Shaping a nanobody against the glucose transporter subunit EIIB

An asparagine sits in a loop of the target, the glucose PTS transporter subunit EIIB from Bacilli, with an amide that can both give and accept hydrogen bonds. The same site includes strands bearing arginines and a helix with a threonine and a lysine. The binder is a 113-residue nanobody. All structures and outcomes here are computed predictions, with no affinity measurements behind them.

Target sequence: MAQKDYSQLAKAIVAGVGGKENIDSLIHCITRLRFYLKDESKAQTETIKALDGVINVQKASGQYQVVIGNQVTAVYDAVIAEIGADFADEDETAQVVAKTKRKQNLTPWGT

Starting nanobody: QVQLQESGGGLVQAGGSLRLSCAASGNTSSILLTGWYRQAPGKEREFVAAIDIDGETDYADSVKGRFTISRDNAKNTVYLQMNSLKPEDTAVYYCASNGKDYWGQGTQVTVSS

The predicted pose of the binder on its target:
Amino acid sequence: MAQKDYSQLAKAIVAGVGGKENIDSLIHCITRLRFYLKDESKAQTETIKALDGVINVQKASGQYQVVIGNQVTAVYDAVIAEIGADFADEDETAQVVAKTKRKQNLTPWGT
Amino acid sequence: QVQLQESGGGLVQAGGSLRLSCAASGNTSSILLTGWYRQAPGKEREFVAAIDIDGETDYADSVKGRFTISRDNAKNTVYLQMNSLKPEDTAVYYCASNGKDYWGQGTQVTVSS
Repeated sequence: MAQKDYSQLAKAIVAGVGGKENIDSLIHCITRLRFYLKDESKAQTETIKALDGVINVQKASGQYQVVIGNQVTAVYDAVIAEIGADFADEDETAQVVAKTKRKQNLTPWGT
Repeated sequence: QVQLQESGGGLVQAGGSLRLSCAASGNTSSILLTGWYRQAPGKEREFVAAIDIDGETDYADSVKGRFTISRDNAKNTVYLQMNSLKPEDTAVYYCASNGKDYWGQGTQVTVSS
């Protein structure tokens, strides 16, 4: 079976955060897209929360966080395809993801 | 495959409290996020709360300050502590993992006035 196409969700998220012009950069953790936006007041938070595939939206740590869950990497890739690779901070993403994986290894349940 | 089982629902008076449990079994190491959703009769299912593997929590605006989500990794169980319950909290509560990939069967919460 073909992979699910996240291009429509990605387009809706980009429009919802105020368009490409409102984005400084994008990273993801293991469950969330984490946007650094120029002006968070341009974001249509209730519209984004209502999208199929979005669990919630939270503003924290200077970031506009769109909670996706398991499919976050696929959605992230679709968003980067919409806005361009220059918006990706691959080093920060790798650092954040690796920190979560080390946490899992250091504190496995039951051992 | 992951199986989820809710428990802890019931009938409670307004202002009361309940604690829901969502016990996970099967491939539980694959769970990155667990959430609670609710559906009242004739309404669409709505998000209530979620907790991710890093311990970060999210809440719907309608429950902030009243509900608390937590996780016990040793028991593979996520809890929803519901305080100051209101009749409008009446619904079937579902837990789901990994952005709605796996669902429990639901537990009824009824809040009487």

Numbering runs sequentially along each chain, without an antibody scheme. At the start, the binder's CDR1 lies against target I30, T31, I55 and N70. Its acidic CDR2 pairs with target R32, R34 and K103, and its CDR3 reaches target N70. Each variant is made from the best design so far, called the incumbent, and compared with it.

Is the D54R variant predicted to bind the target less well than the starting design? Yes, far less well. In CDR2, binder D54 hydrogen-bonds to target T100 and forms a salt bridge with target K103. With arginine, no reliable binding arrangement emerges, plausibly because a long positive side chain now faces a lysine.

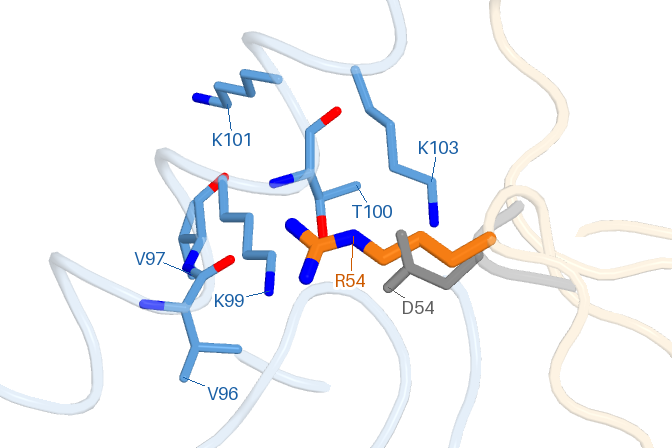
D54R laid onto the earlier pose, with the old side chain gray, the new one orange and target residues, including T100 and K103, blue. Throughout, dashed lines are the polar contacts of just the one model drawn; some don't hold up in repeat predictions, and the text doesn't count them.

Does L32W give the target a stronger predicted partner? No, a weaker one. Binder L32, in CDR1, rests against target I30 and N70. The tryptophan variant cannot be placed with confidence, which suggests that its large ring is hard to fit between these loops.

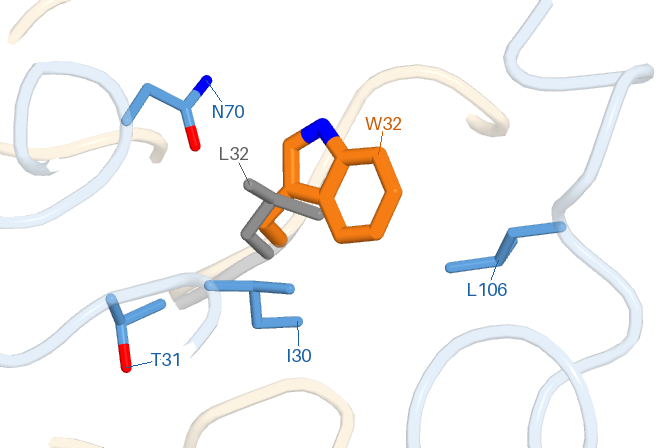
L32W with target I30, T31, N70 and L106.

Is the modelled interaction likely to be reinforced by G99S? Yes, likely reinforced. Binder G99, in CDR3, only grazes target I55 and I68. Serine hydrogen-bonds to the target backbone at I68 and N70 and to the N70 side chain, and its own backbone joins in. A small hydroxyl seems well suited to this loop's exposed polar groups. G99S is carried forward.

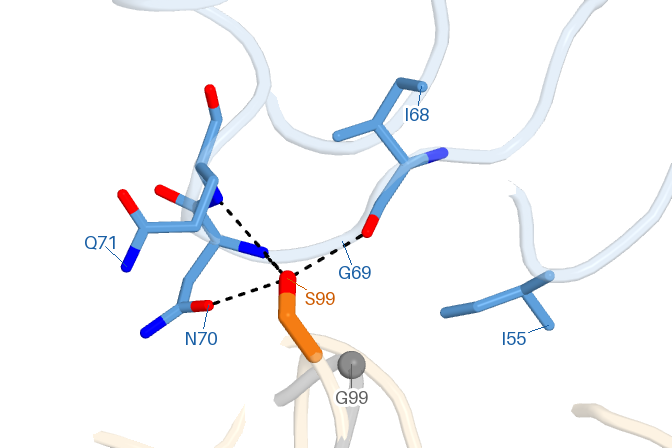
G99S with target I55, I68, G69, N70 and Q71.

Suppose someone swaps in I53S+S99G. Would that be an upgrade for predicted binding? No, a large downgrade. Binder I53, in CDR2, lies against target I30, T100, Q104 and G110, whereas serine keeps only Q104, adding a hydrogen bond to it. Returning to glycine at 99 removes the bonds to the target's N70 loop, and binder L33 leaves target T31. Either replacement may contribute.

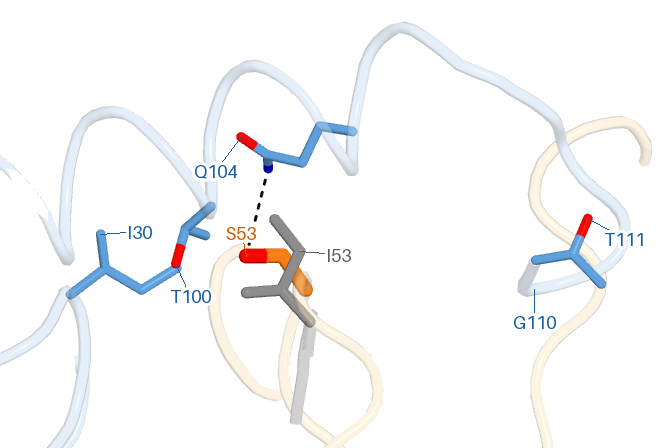
I53S with target I30, T100, Q104 and G110.

Does L32V improve complementarity at the interface? Yes, predicted binding improves. Valine keeps the leucine's contacts with target I30 and N70 and adds T31, although binder I53 loses target T100 and G110, and binder R71 loses target W109. The shorter, branched side chain may let CDR1 settle more snugly. L32V joins G99S in the incumbent.

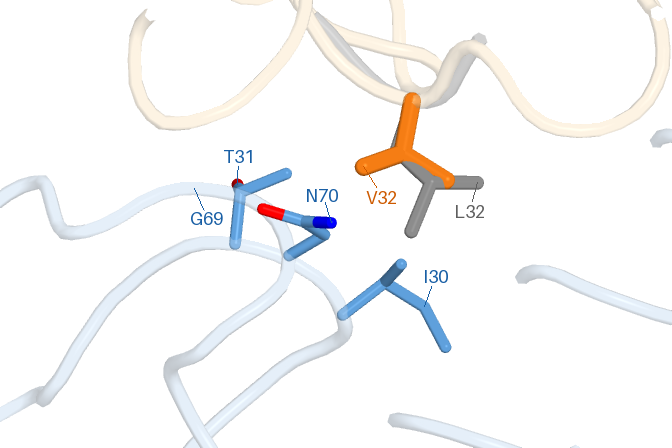
L32V with target I30, T31, G69 and N70.

Is the D54N variant expected to bind less or more avidly than the incumbent? Less avidly. Aspartate and asparagine both touch target T100 and hydrogen-bond to it, so the contacts do not explain the drop. Losing a negative charge near target K103 is one possible cause.

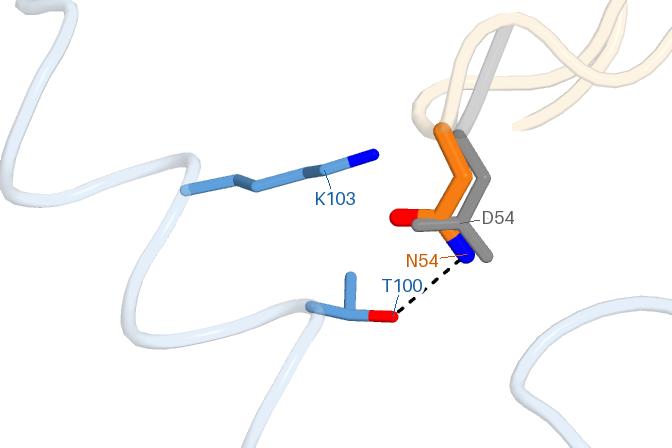
D54N with target T100 and K103.

Does the D54I variant bind less well than the incumbent in the predictions? Yes, far less well. Isoleucine leans on target T100 and K103, but its side chain cannot keep the hydrogen bond to T100. Binder V32 also loses target I30, binder L33 loses target I55, and binder D52 loses its bond to target T31. Nonpolar contact seems a poor substitute for a polar bond here.

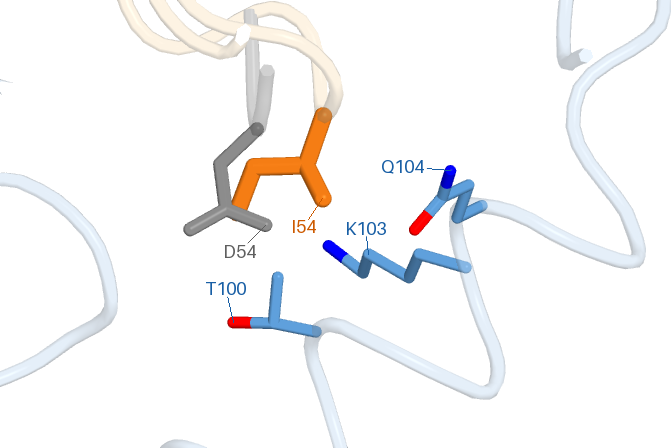
D54I with target T100, K103 and Q104.

Would L33V+D58W give the target a stronger partner? No, a much weaker one is predicted. Binder L33, in CDR1, sits against target T31 and I55, while binder D58, in CDR2, pairs with target R32 and hydrogen-bonds to target N56 and Q58. The variant finds no convincing pose. Lost reach at 33 or crowding at 58 could be responsible.

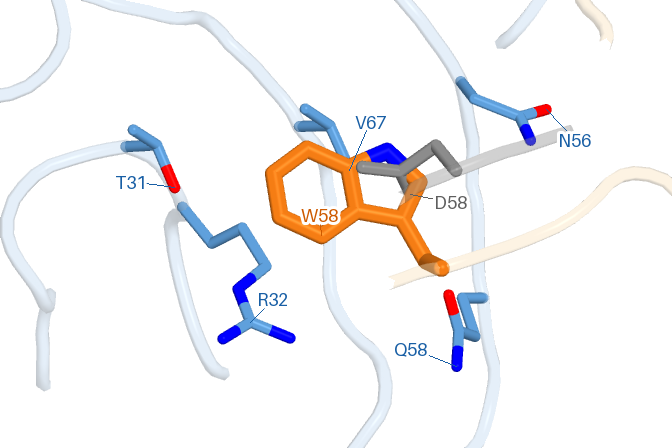
D58W with target T31, R32, N56, Q58 and V67.

Is the computed interaction likely to be reinforced by I53S+E56M? No, likely undermined, and badly. Binder I53 contacts target I30 and Q104, but serine merely brushes I30. Binder E56, also in CDR2, forms salt bridges with target R32 and R34, whereas neutral methionine only lies along R32. Packing and charge pairing go together, so their costs cannot be separated.

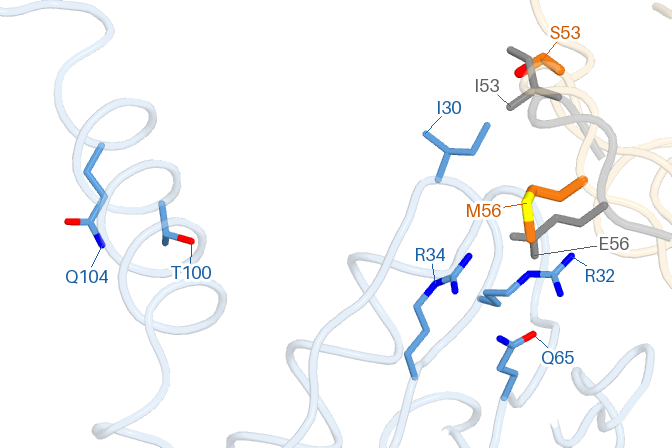
I53S+E56M with target I30, R32, R34 and Q104.

Suppose N98T goes in. Would predicted binding get an upgrade? No, a steep downgrade. Binder N98, in CDR3, rests against target N70, and with threonine the pose becomes uncertain. Branching close to the backbone might disturb the loop that carries binder S99, though no contacts are available to confirm this.

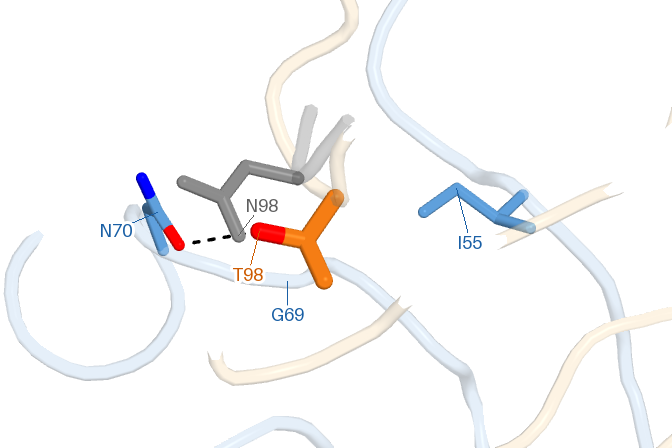
N98T with target I55, G69 and N70.

Does D54N+D58T improve the fit with the target? Yes, modelled binding improves. Binder N54 keeps the hydrogen bond to target T100. Binder T58 gives up the salt bridge with target R32 but still bonds to target N56 and Q58. The backbones of binder T57 and Y59 now bond to target R32 and N56 respectively, and binder D61 pairs with target K49, while binder L33 loses target I55 and binder D52 its bond and packing with target T31.

Since D54N alone is unfavorable, the gain points to D58T, which may let the neighboring backbone draw closer to the target's strands. Both replacements are carried forward.

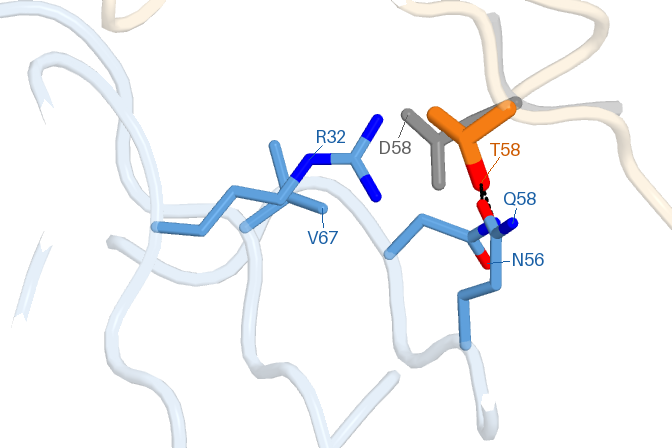
D58T with target R32, N56, Q58 and V67.

Does the S29R variant bind less or more avidly than the incumbent? About equally avidly, by prediction. Binder S29, in CDR1, has no lasting contact, and arginine only skims target Q104, P108 and W109. Binder T28 gains contact with target W109, but these peripheral touches seem to add little. The incumbent stays.

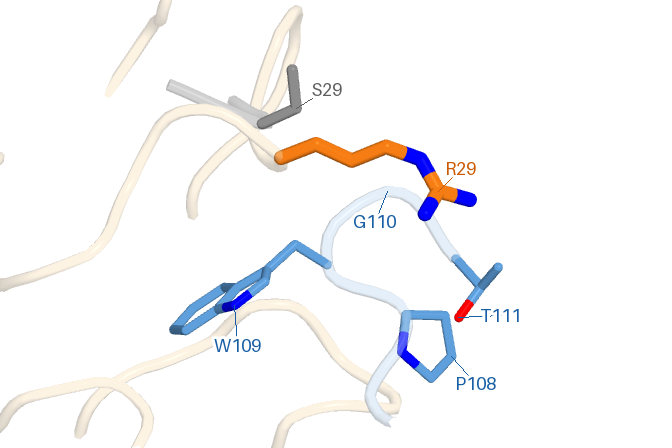
S29R with target P108, W109, G110 and T111.

Is the V32Y+D101S variant expected to bind less well than the incumbent? Yes, far less well. Binder V32 fits against target T31 and N70, while tyrosine makes only glancing contact with them and Q104. In CDR3, serine loses the hydrogen bond from binder D101 to target N70, and binder S99 loses some of its bonds to that loop. Trouble with a large ring would echo L32W, but neither replacement is isolated.

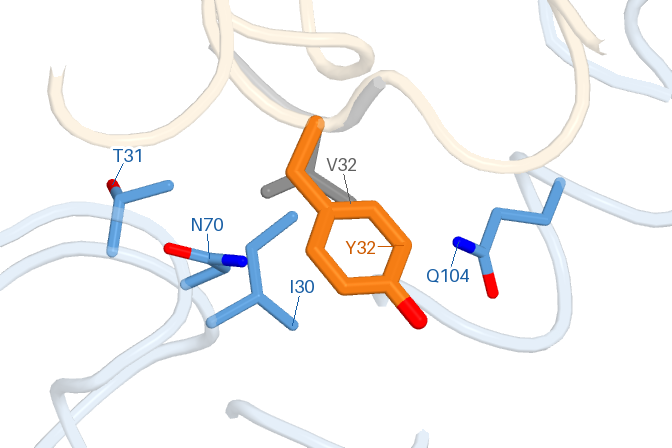
V32Y with target I30, T31, N70 and Q104.

Could I31F+D52T give the target a stronger partner? No, the predicted partner is far weaker. Binder position 31, in CDR1, makes no consistent contact with either side chain. At 52, in CDR2, threonine presses on target T31, which aspartate hardly reaches. Yet the pose shifts: binder I53 and N54 lose their packing on target I30 and T100 respectively, and the binder S99 backbone loses its bond to target N70. A local gain can come with losses across the interface.

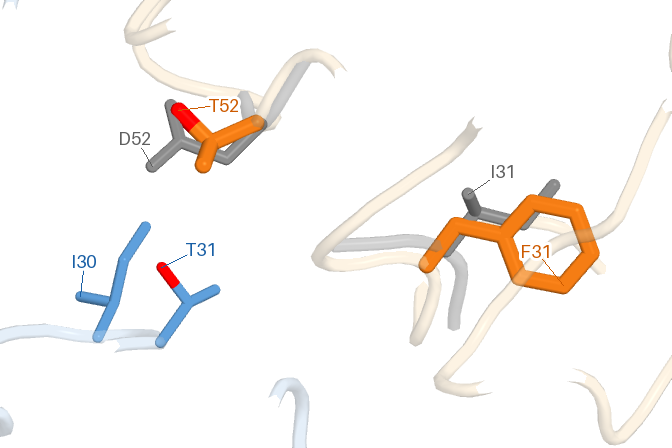
I31F+D52T with target I30 and T31, the old binder laid onto the new pose.

Is S99R likely to reinforce the modelled interaction? No, it likely undermines it severely. Binder S99 is hydrogen-bonded to the target backbone at I68, N70 and Q71 and to the N70 side chain. Arginine bonds to and touches only Q71, and binder V32 loses target T31. Arginine is probably too long to reproduce the serine's close-range network.

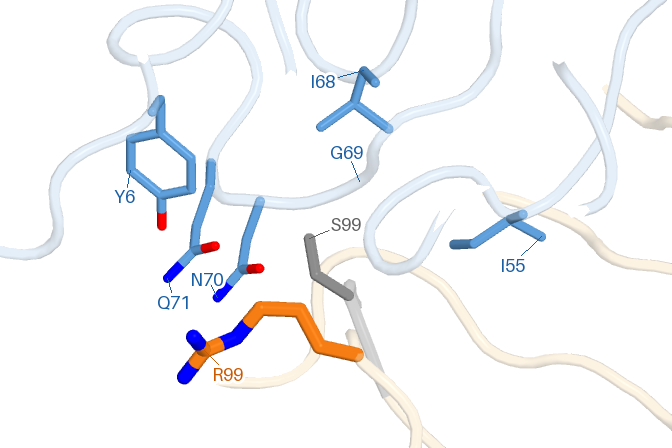
S99R with target I68, G69, N70 and Q71.

Suppose someone swaps in T28I. Would that upgrade predicted binding? No, it is more of a wash. Binder T28, in CDR1, has no stable contact, and isoleucine settles against target W109. Meanwhile binder I53 loses target I30, and binder S99 its bond to the target Q71 backbone. Gain and losses may cancel, and the replacement is not kept.

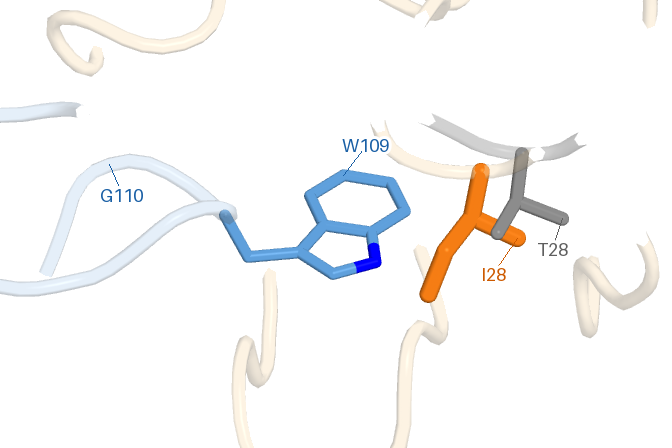
T28I with target W109 and G110.

Does D52L improve complementarity with the target? No, computed binding worsens sharply. Binder D52 has only a faint contact with target T31, yet the leucine variant has no dependable pose. That contact alone does not explain the loss. Aspartate may help shape CDR2 or suit the positive charge of nearby target R32.

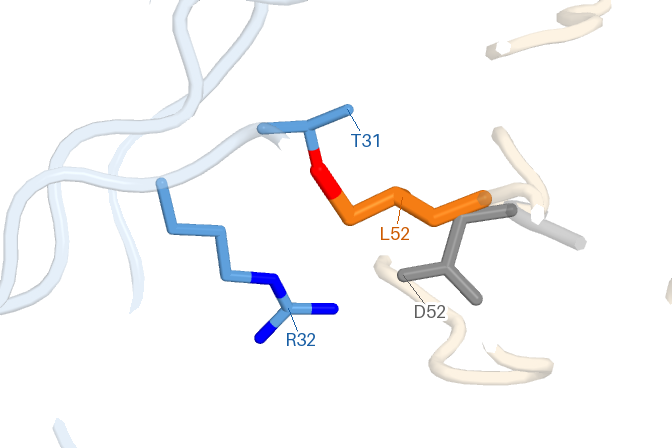
D52L with target T31 and R32.

Is the E56M+D101K variant predicted to bind less or more avidly? Much less avidly. Methionine trades the salt bridge between binder E56 and target R34 for contact with target R32, and lysine drops the bond from binder D101 to target N70. Binder D52 regains a bond to target T31, but binder V32, N54 and S99 each lose some contact. Removing acidic groups probably suits this basic site poorly, though each replacement's share is unknown.

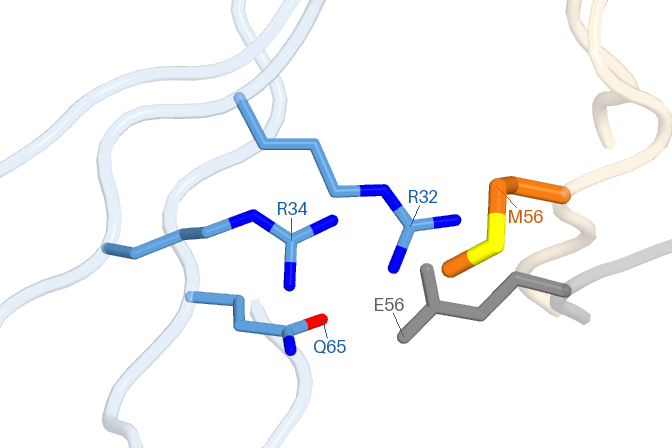
E56M with target R32, R34 and Q65.

Does the I53V variant bind less well than the incumbent? No, it is predicted to bind about as well. Binder I53 lies against target I30 and Q104, while valine just reaches I30, and binder S99 loses its bond to the target Q71 backbone. A slightly smaller nonpolar side chain seems tolerable despite these losses. The incumbent is retained.

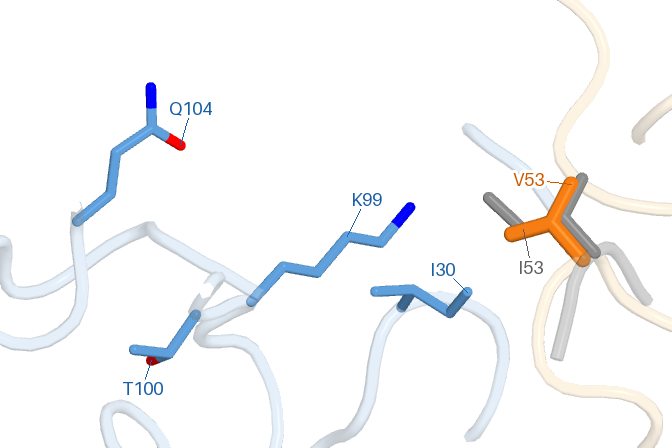
I53V with target I30, K99, T100 and Q104.

The best design overall carries L32V+D54N+D58T+G99S. It is predicted to bind far better than the start, and its interface is modelled with confidence.

Final nanobody: QVQLQESGGGLVQAGGSLRLSCAASGNTSSIVLTGWYRQAPGKEREFVAAIDINGETTYADSVKGRFTISRDNAKNTVYLQMNSLKPEDTAVYYCASNSKDYWGQGTQVTVSS

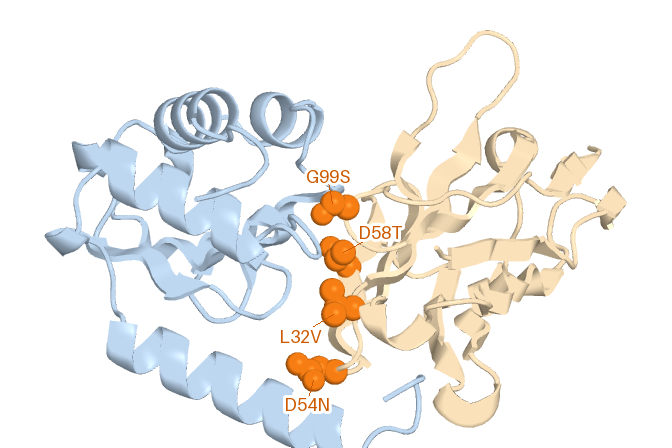
The final complex, with the target pale blue, the binder pale orange and side chains that differ from the start as orange spheres.

The predictions favor a binder that meets the target's N70 loop with short polar side chains. Serine at binder position 99 does better than glycine or arginine, and binder N98 and D101 also engage target N70. Beside them, compact valine is preferred at binder position 32. Binder L33 covers target T31, framework F47 covers target I55 and N56, and either isoleucine or valine serves at binder position 53.

Along the target's strands, the predictions favor threonine at binder position 58, with backbone hydrogen bonds on either side, even at the price of a salt bridge. Binder E56 and D61 supply acidic partners for target R34 and K49, though neither is tested alone. Binder position 54 does best with a small polar group for target T100. The final design has asparagine there, but aspartate wins the direct comparison.

The predictions argue against tryptophan at binder position 32, leucine at 52, arginine or isoleucine at 54, threonine at 98 and arginine at 99. Tyrosine at 32, serine at 53, methionine at 56, tryptophan at 58 and loss of D101 are suspect too, but appear only alongside other replacements. Reaching toward target W109 brings no clear predicted gain.